The target was a sigma-70 family RNA polymerase sigma factor from the Acinetobacter calcoaceticus/baumannii complex: MARPLRKVNREGVQYTRRSVIEDEIKELEKASNEEIIARASIWPYTIDEFVSSETLLYFFRNTDNSWLREELLIILLERIHRLLPKPNSSDGQTSSLVNMEIRDKVRDDFIDLLLADQISYEERLDYFEVNFNGALASDKLDARKKIQNRDNLTQGLYDEDEEILPEVEISIESYDPFDPNEALLHKPVSKGLFHNIILR

The starting binder was a nanobody: QVQLVESGGGLVQAGDSLRLSCAASGRGFSLYDMGWFRQAPGKERERVASITANGGRTDYADSVKGRFTISRDNAKRTLYLQMNTLKPEDTAVYYCAAARILLPVYWGQGTQVTVSS

Folding the sequences together gives this model.
Amino acid sequence: MARPLRKVNREGVQYTRRSVIEDEIKELEKASNEEIIARASIWPYTIDEFVSSETLLYFFRNTDNSWLREELLIILLERIHRLLPKPNSSDGQTSSLVNMEIRDKVRDDFIDLLLADQISYEERLDYFEVNFNGALASDKLDARKKIQNRDNLTQGLYDEDEEILPEVEISIESYDPFDPNEALLHKPVSKGLFHNIILR
Amino acid sequence: QVQLVESGGGLVQAGDSLRLSCAASGRGFSLYDMGWFRQAPGKERERVASITANGGRTDYADSVKGRFTISRDNAKRTLYLQMNTLKPEDTAVYYCAAARILLPVYWGQGTQVTVSS
């Protein structure tokens, strides 16, 4: 049986996975690790036997098998990169640079959550098991806002012609369960590990 | 997991150029940061150059700056090292490496480069 989620929403109700995700987990718990990876490699979601990213994250968090965990990490990161803005669009260099920075920040923040979860249960990953693409979209939005504020590129973040302002207000005051303990954005937990791998 | 195979080494004269290639097989090449390392007999393996997964940042050892160029082609799953103005002190076995946080570092078997004076 699938491990229950621990995060609670603002009303004190425990997070639950969608039924299609619970069914996928139940089915794949009977499969071999090699079968799980074969199914996980299927893309896009319109192909039969496709496995949701929520289900893959469940197996990543709960497997004792290092081979399976490593393969699932690669697949999850590939899926994240497919869902992020293209780094090399023809939109000109400034947009390409912003997209590259957004991609790097979203990826690094997700990896930081995975590292934290290996040390002590990380409730922020629970929402990724409820709505992976929604969690990622929120992280993309948050990364874009931080980068634009640091660069001071535009007041367009608060312009009435842009749709950013309503989401910022929702995120801060009455935002849904993306913010487990704060109205503000998530924080990275292990930024330094990335450098030490390559320099050897 | 990824497997790496280097090629393009050989014997050359000081001042010559060589281009090393590293062919990758397996999953996820575009997700790895990549690097070239070298080891001369009796010495420790040292970093020569590295390149990020998206190709946006490169780093070089001081001893090769201006002479060596690292590059990658993610569509061909290949890493390159262009080595110009070779010196006898560049003589070593050159290794391709791939790394990603939360994964082990993967190494190729190496290709010999020998620069005679």
């Amino acid at each position: 049986m699938a491990r229950p989620l621990r995060k609670v929403n603002r009303e004190g109700v425990q997070y639950t996975r969608r039924s299609v995700i619970e069914d996928e987990i139940k089915e794949l718990e009977k499969a071999s690790n090699e079968e799980i990876i074969a199914r996980a490699s299927i893309w896009p979601y319109t192909i039969d036997e496709f496995v949701s990213s929520e289900t893959l994250l469940y197996f990543f968090r709960n497997t004792d098998n290092s081979w399976l965990r490593e393969e699932l990490l690669i697949i999850l990161l590939e899926r994240i990169h497919r869902l992020l803005p293209k780094p090399n669009s023809s939109d000109g260099q400034t947009s390409s640079l912003v997209n590259m920075e957004i991609r790097d920040k979203v990826r690094d923040d997700f990896i930081d959550l995975l590292l934290a979860d290996q040390i002590s249960y990380e409730e922020r990953l629970d929402y990724f098991e409820v709505n992976f693409n929604g969690a990622l979209a929120s992280d993309k939005l948050d990364a874009r806002k931080k980068i634009q504020n640091r660069d001071n590129l535009t007041q367009g973040l608060y312009d009435e012609d842009e749709e950013i302002l309503p989401e910022v207000e929702i995120s801060i005051e009455s935002y849904d369960p993306f913010d487990p303990n704060e109205a503000l954005l998530h924080k990275p937990v292990s930024k330094g590990l990335f450098h030490n791998i390559i320099l050897r | 997991q990824v497997q790496l195979v280097e090629s393009g080494g050989g014997l050359v004269q000081a001042g010559d150029s060589l281009r090393l290639s590293c062919a990758a097989s397996g999953r996820g090449f575009s997700l790895y940061d990549m690097g070239w390392f070298r080891q001369a007999p009796g010495k420790e393996r040292e970093r020569v150059a590295s390149i990020t997964a998206n190709g946006g940042r490169t780093d070089y050892a001081d001893s090769v700056k201006g002479r060596f160029t690292i590059s990658r082609d993610n569509a061909k799953r290949t890493l390159y090292l262009q080595m110009n103005t070779l010196k006898p002190e560049d003589t070593a076995v050159y290794y391709c490496a791939a790394a990603r946080i939360l994964l082990p570092v993967y190494w190729g078997q190496g290709t010999q480069v020998t620069v005679s004076s």

Residues are numbered sequentially along each chain, with no antibody numbering scheme. Every structure and binding change here came from a prediction model, and none was measured in the lab.

Let's begin with the site, which was mostly helical. It offered a hydrophobic patch, including Leu73, Ile74, Leu77, Ile111, Leu114 and Leu115, bordered by charged residues. The nanobody's third binding loop, CDR3, laid Ile101, Leu102 and Leu103 across that patch. From CDR1, Leu31 rested against the target's Ile74, Leu77, Glu78 and His81, while Arg27 formed a salt bridge with the target's Glu71. Each mutant was made from the best nanobody so far, which I'll call the template.

## Mutant 1: CDR1 and CDR3

Leu31→Met with Tyr106→Ile scored below the template, at this point the starting design. Methionine put a flexible chain where branched leucine had packed on the target's Ile74, Leu77, Glu78 and His81, whereas Tyr106 had only grazed the target's Glu70. The mutant could not be placed with confidence, so we can't say which substitution did the harm.

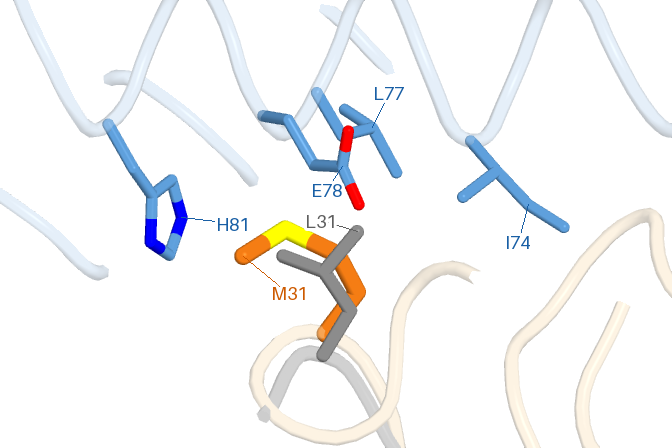
Leu31→Met near the target's Ile74, Leu77, Glu78 and His81, with the old side chain gray, the new one orange and target residues blue. Dashes in these pictures mark polar contacts in a single prediction; some don't hold up in repeat predictions, and the text doesn't count them.

## Mutant 2: CDR1 and CDR3

With Leu31→Gly and Pro104→Thr, predicted affinity decreased sharply. Glycine removed the side chain that had covered the target's Leu77 and its neighbors, and threonine replaced a rigid ring that had leaned on the target's Glu70. Lost packing and looser loops are plausible causes, but no reliable pose emerged to check them against.

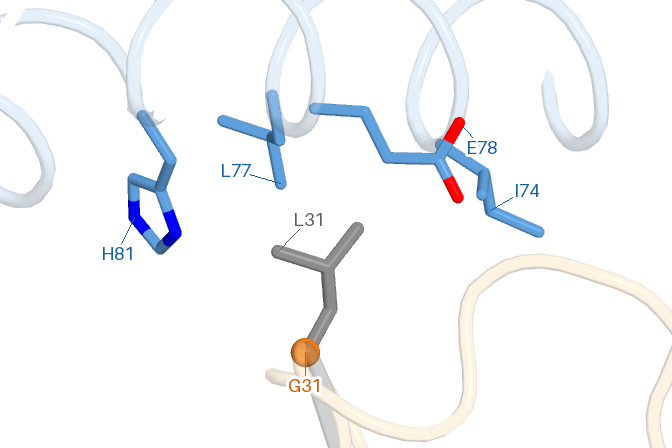
Leu31→Gly, laid onto the template's pose, beside the target's Ile74, Leu77, Glu78 and His81.

## Mutant 3: CDR1

Arg27→Gln and Gly28→Gln together were predicted to weaken binding. Arg27 had paired with the target's Glu71, hydrogen-bonded to its Ser41 and packed on its Ile74 and Ile75, while Gly28 had made little contact. Neutral glutamine cannot form a salt bridge, and it allows a loop fewer conformations than glycine does. Either could have mattered, and the new pose was uncertain.

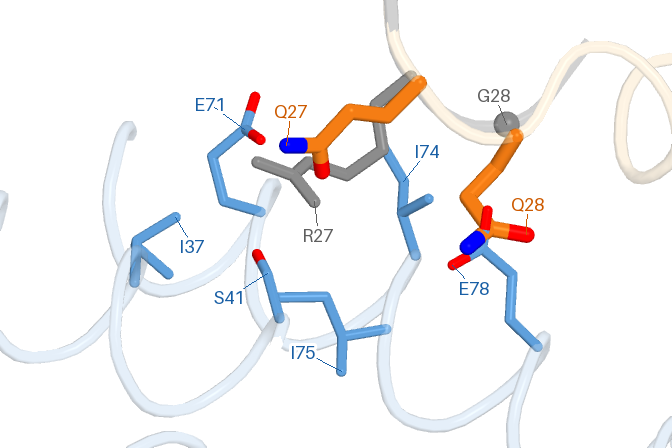
Arg27→Gln and Gly28→Gln, laid onto the template's pose, near the target's Ser41, Glu71, Ile74 and Ile75.

## Mutant 4: CDR3

Ala99→Val scored far above the template. Alanine had held no steady contact, but valine, with two more methyl groups, packed against the target's Phe178. The nanobody also shifted, bringing its Asn54 against the target's Met100 and taking its Arg27 off the target's Ile75. The gain may have come from both the added hydrophobic contact and the new seating. This mutant became the template.

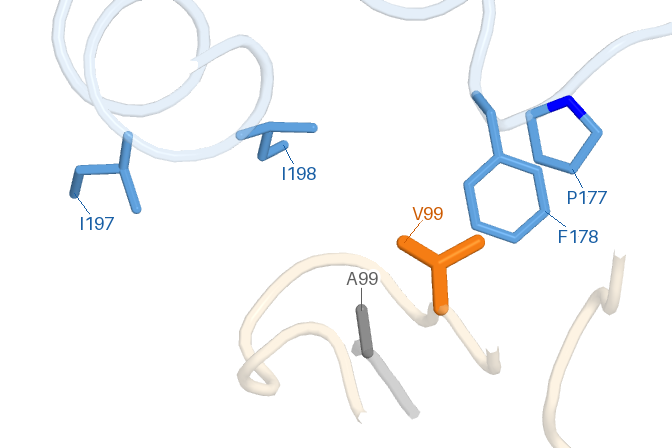
Ala99→Val with the target's Pro177, Phe178, Ile197 and Ile198.

## Mutant 5: CDR1 and CDR3

With Leu31→Val and Ile101→Leu, predicted affinity increased. Both new side chains actually touched less of the target: Val31 kept Leu77 but gave up Ile74 and Glu78, and Leu101 kept Ile111 but gave up Leu115.

Now consider CDR2. As the pose shifted, the binder's Thr52 gained a hydrogen bond to the target's Asp104, and its Asn54 gained bonds to the target's His81 and Arg103. The benefit may therefore have been indirect, though neither substitution can be credited alone. Both were carried forward into the new template.

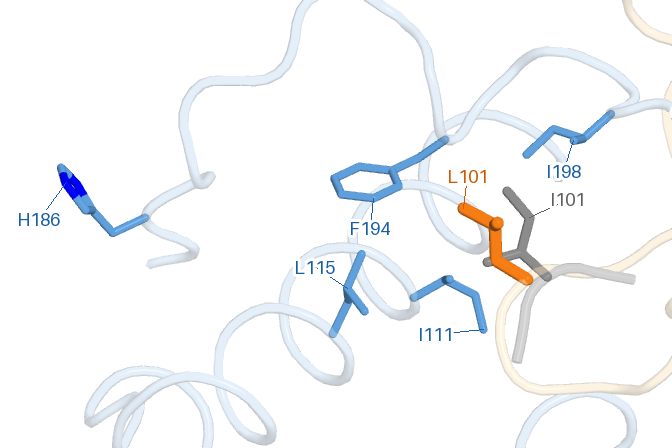
Ile101→Leu with the target's Ile111, Leu115 and Phe194.

## Mutant 6: CDR1

Asp33→Asn was predicted to weaken binding greatly. The aspartate had formed a salt bridge with the target's Arg107, despite sitting near the target's like-charged Asp108. Asparagine kept roughly the shape and removed the charge. No dependable pose resulted, but the outcome suggests that the attraction was worth more than the repulsion cost.

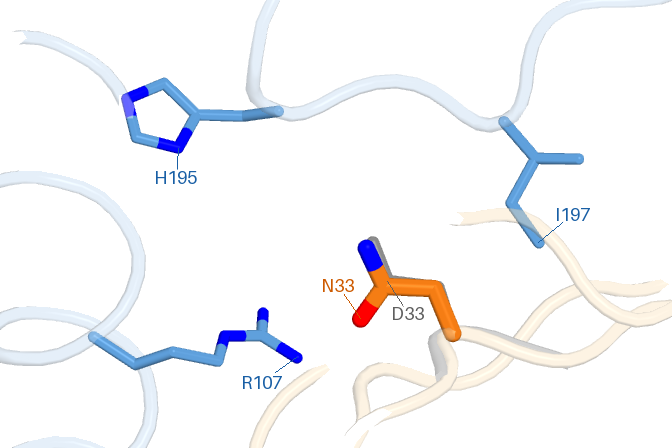
Asp33→Asn, laid onto the template's pose, near the target's Arg107, His195 and Ile197.

## Mutant 7: CDR2

Gly55→Ser scored about level with the template. Where glycine had only brushed the surface, serine packed on the target's Met100 and hydrogen-bonded to its Asp104. But the pose moved, and the binder's Thr52 and Asn54 lost their own bonds to Asp104, while Asn54 gained backbone hydrogen bonding with the target's Arg103. Gains and losses apparently cancelled, and the template kept its glycine.

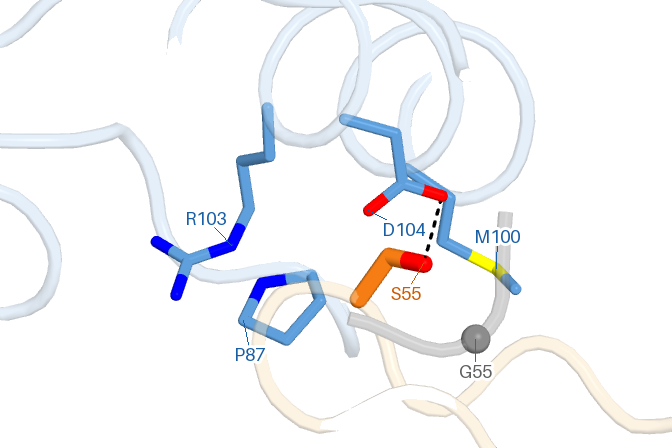
Gly55→Ser beside the target's Met100, Arg103 and Asp104.

## Mutant 8: CDR1 and CDR3

Asp33→Asn combined with Leu102→Trp scored far below the template. The charge that had paired with the target's Arg107 was gone, and a bulky ring replaced the leucine that had sat on the target's Leu73, Leu114 and Leu115. The pose was unreliable. Since Asp33→Asn alone had been very costly, this told us little about tryptophan.

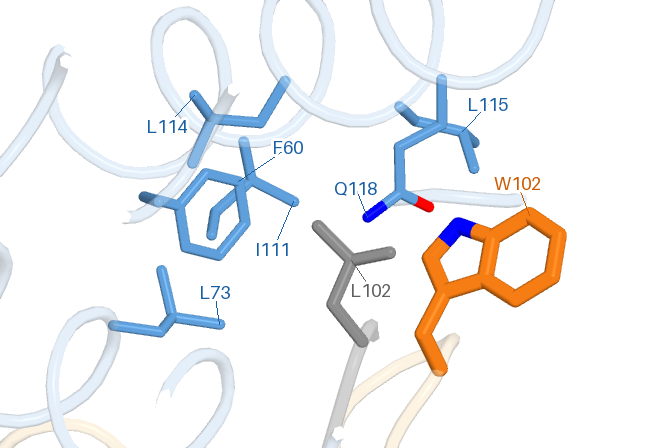
Leu102→Trp, laid onto the template's pose, among the target's Phe60, Leu73, Leu114 and Leu115.

## Mutant 9: CDR3

Leu102→Ile decreased predicted affinity steeply. Isoleucine still reached the target's Leu73 and Leu115 but missed Leu114. Its neighbors lost contacts too: the binder's Arg100 came off the target's Leu77, and its Leu103 came off the target's Ile74. These isomers differ only in where they branch, so the patch seems to have selected for shape as well as hydrophobicity.

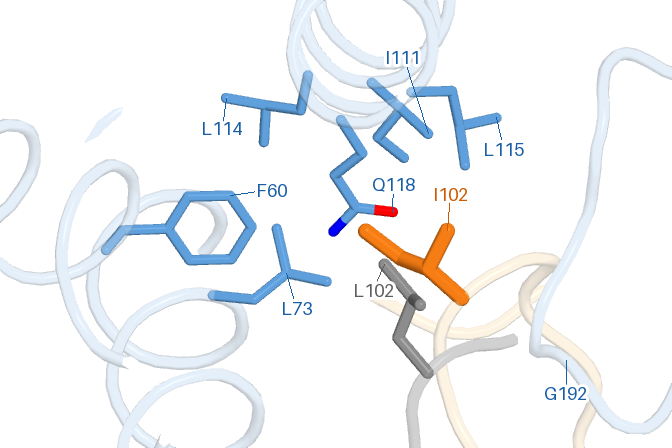
Leu102→Ile among the target's Leu73, Ile111, Leu114 and Leu115.

## Mutant 10: CDR1

Ser30→Ala scored below the template. Serine had only skimmed the target's Glu78 and His81, and alanine made no lasting contact, so the local change explained little. The pose shifted, however, and despite new contacts elsewhere, CDR2 lost the hydrogen bonds from Thr52 to the target's Asp104 and from Asn54 to the target's His81 and Arg103. Those were the bonds gained in mutant 5, which hints that they mattered.

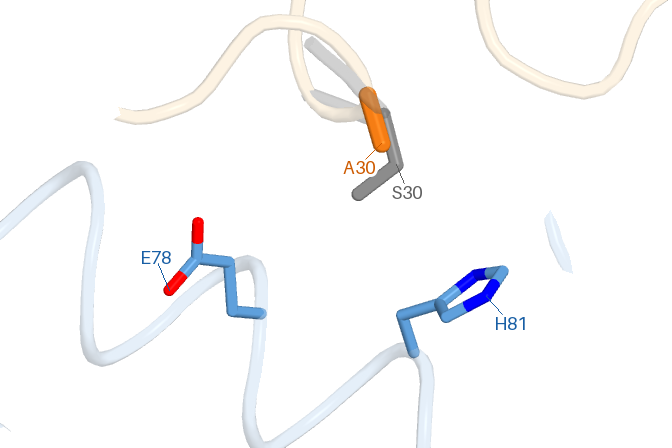
Ser30→Ala near the target's Glu78 and His81.

## Mutant 11: CDR3

For Arg100→Ser, the predicted decrease in affinity was large. Arginine had done two jobs, packing on the target's Leu77 and Ile111 and forming a salt bridge with its Asp108. Serine scarcely reached Leu77, and the binder's Asn54 also lost its bond to the target's His81. Removing a positive charge from beside the target's Arg107 evidently did not compensate.

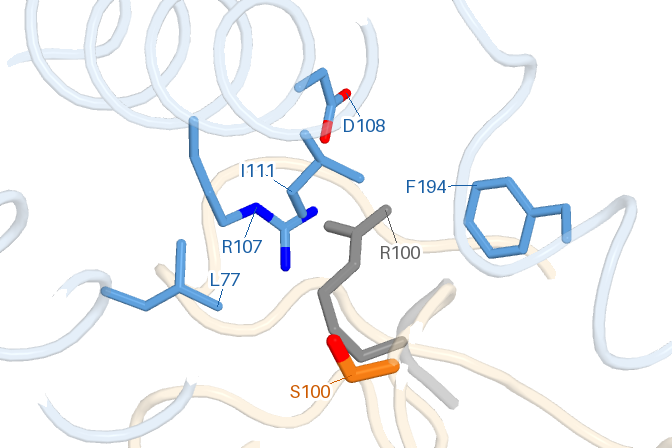
Arg100→Ser with the target's Leu77, Arg107, Asp108 and Ile111.

## Mutant 12: CDR2 and CDR3

Gly55→Ser plus Leu102→Trp was predicted to weaken binding markedly. Tryptophan reached the target's Phe60 but lost its Leu114. In the shifted pose, Ser55 again bonded to the target's Asp104 as the binder's Thr52 let go. Because the serine alone had been neutral, tryptophan was the likelier cause, perhaps fitting poorly where leucine had sat.

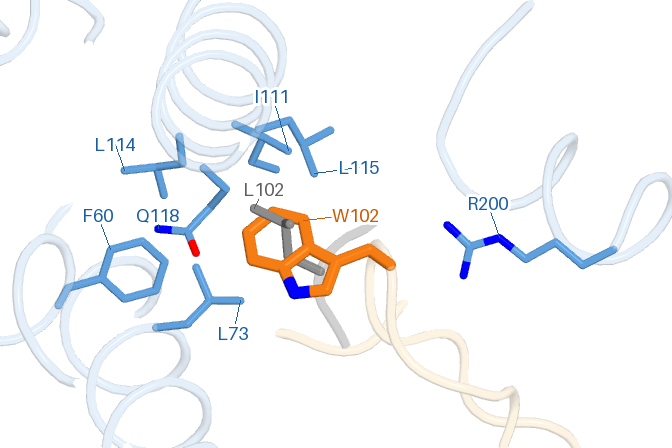
Leu102→Trp with the target's Phe60, Leu73, Leu114 and Leu115.

## Mutant 13: CDR1 and CDR2

Tyr32→Phe with Gly55→Ser scored far below the template. Either ring at position 32 made only glancing contact with the target's Ile74. The pose moved, and Ser55 again gained a bond to the target's Asp104 while the binder's Thr52 and Asn54 lost contacts there. A similar exchange had been harmless in mutant 7, pointing to the missing tyrosine hydroxyl, alone or in this combination. The contacts did not show why.

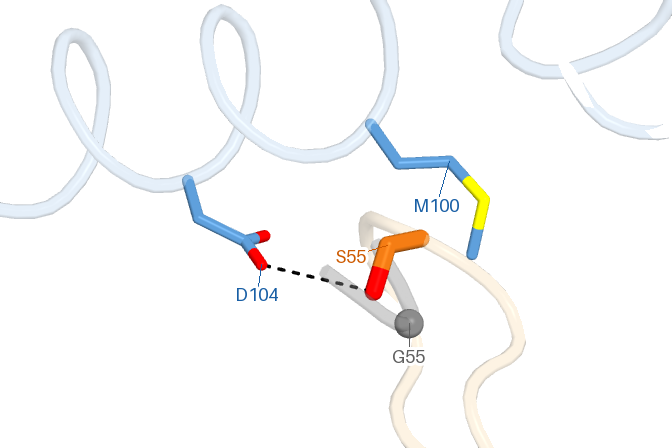
Gly55→Ser beside the target's Met100 and Asp104.

## Mutant 14: CDR2

With Asn54→Asp, predicted affinity decreased greatly. Asparagine had been a hub, hydrogen-bonding to the target's His81, Arg103 and Asp104 and packing on its Met100. Aspartate lacks the amide's hydrogen-bond donor and would bring a negative charge up to Asp104. That is a reasonable explanation, although the model found no convincing placement for this mutant.

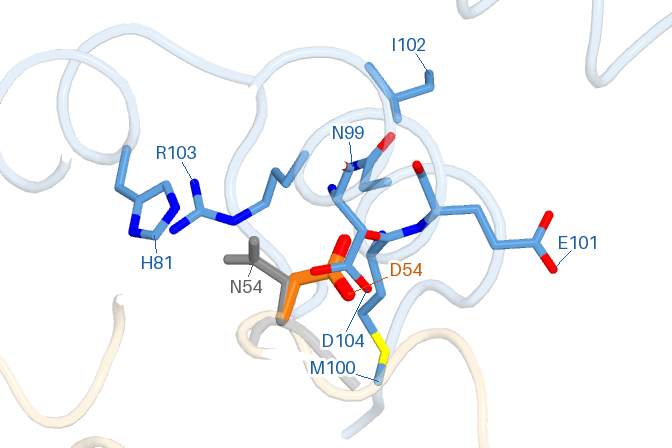
Asn54→Asp, laid onto the template's pose, among the target's His81, Met100, Arg103 and Asp104.

## Mutant 15: CDR1 and CDR3

The pair Tyr32→Phe and Leu102→Trp scored far below the template. Phe32 made no consistent contact, while Trp102 kept all of leucine's partners and added the target's Phe60 and Gln118. But the nanobody shifted, breaking Arg100's salt bridge to the target's Asp108 and lifting Leu103 and Pro104 from the target's Leu73 and Glu70. One residue's extra contacts seemingly could not repay the rest of the loop's losses, though the substitutions' separate shares remained unknown.

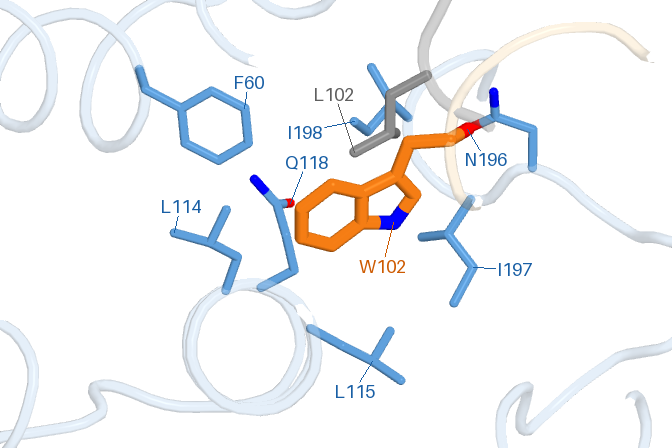
Leu102→Trp with the target's Phe60, Leu114, Leu115 and Gln118.

## Mutant 16: CDR1 and CDR2

Met34→Trp and Ala53→Arg were predicted to weaken binding severely. Ala53 had packed on the target's Arg107, so arginine there could have added both crowding and repulsion. Met34 had no regular target contact and usually points into a nanobody's core, where tryptophan might disturb the fold. Without a trustworthy pose, both ideas remained conjecture.

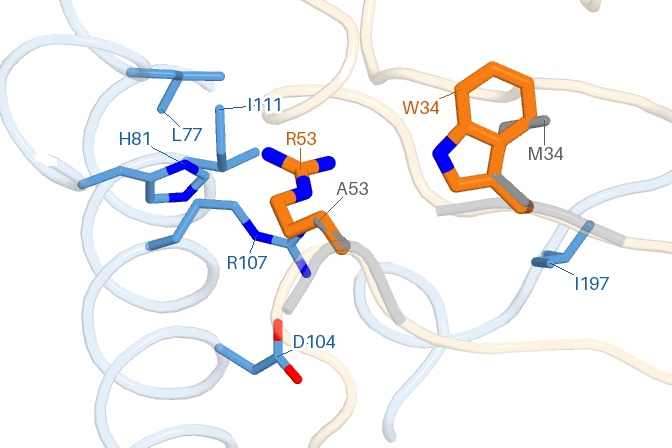
Ala53→Arg and Met34→Trp, laid onto the template's pose, near the target's Asp104, Arg107 and Ile111.

## Mutant 17: CDR2

Thr52→Lys brought a large decrease in predicted affinity. Lysine gained a salt bridge to the target's Asp108, but gave up threonine's hydrogen bond to the target's Asp104 and came close to the target's positive Arg107. As the pose changed, the binder's Asn54 also lost its hold on Asp104. The longer side chain probably disrupted more than its salt bridge could repay.

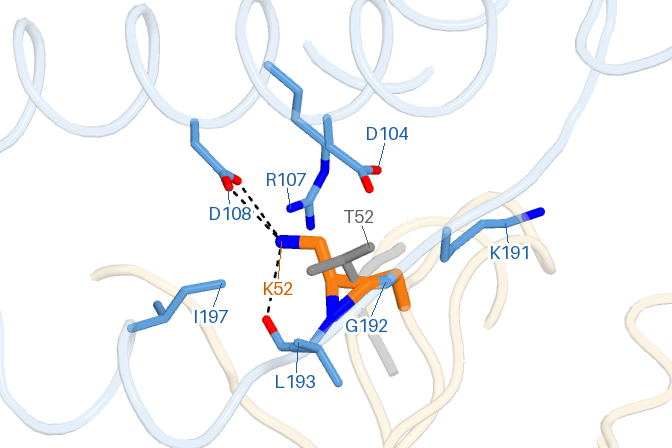
Thr52→Lys with the target's Asp104, Arg107 and Asp108.

## Mutant 18: CDR1 and CDR2

Val31→Phe together with Asn54→Phe scored far below the template. Phe31 spread over the target's Ile74, Leu77, Glu78 and His81. Phe54 still lay against the target's His81, Arg103 and Asp104, but made none of asparagine's hydrogen bonds, and the binder's Leu103 slipped off the target's Ile74. The lost bonds, the added bulk or both could have been responsible.

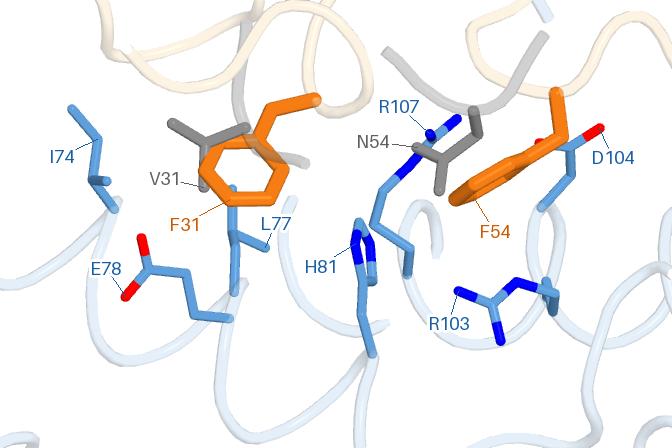
Asn54→Phe and Val31→Phe with the target's Leu77, His81, Arg103 and Asp104.

## What the predictions favored

The best design was mutant 5, which carried Leu31→Val, Ala99→Val and Ile101→Leu and scored far above the start, with a confidently predicted interface.

Its sequence was: QVQLVESGGGLVQAGDSLRLSCAASGRGFSVYDMGWFRQAPGKERERVASITANGGRTDYADSVKGRFTISRDNAKRTLYLQMNTLKPEDTAVYYCAAVRLLLPVYWGQGTQVTVSS

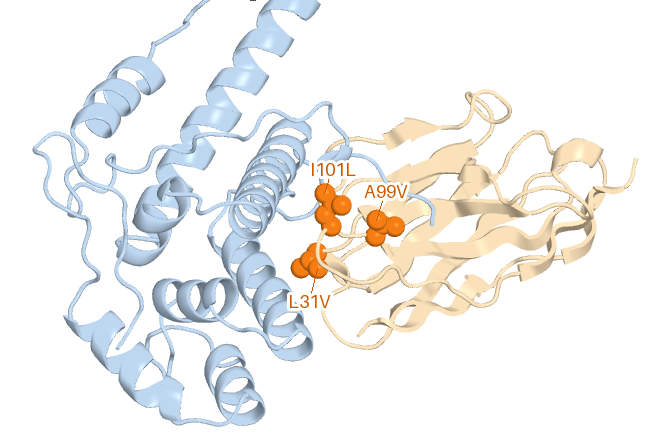
The whole final complex, with the target pale blue, the binder pale orange and side chains that differ from the start as orange spheres.

So what did this target want from a binder? First, the predictions favored a closely fitted, largely aliphatic CDR3. Valine was preferred to alanine at 99, and in the final pose it packed on the target's Ile197, which framework residue Phe37 also touched. Leucines at 101 to 103 covered the hydrophobic patch, with Leu102 against the target's Leu73, Leu114 and Leu115. From CDR1, Val31 met the target's Leu77.

Second, they favored complementary charges around that patch: the binder's Asp33 against the target's Arg107, its Arg100 against the target's Asp108 and, less certainly, its Arg27 against the target's Glu71.

Third, they favored compact, neutral hydrogen-bonding residues in CDR2, with Thr52 and Asn54 between them engaging the target's His81, Arg103 and Asp104.

They argued against isoleucine or tryptophan at binder position 102, removing the paired charges, and putting lysine at 52 or aspartate at 54. Even the hydroxyl of Ser30, and probably that of Tyr32, seemed worth keeping. Above all, the predictions discouraged adding bulk to win one contact at the cost of those its neighbors already made.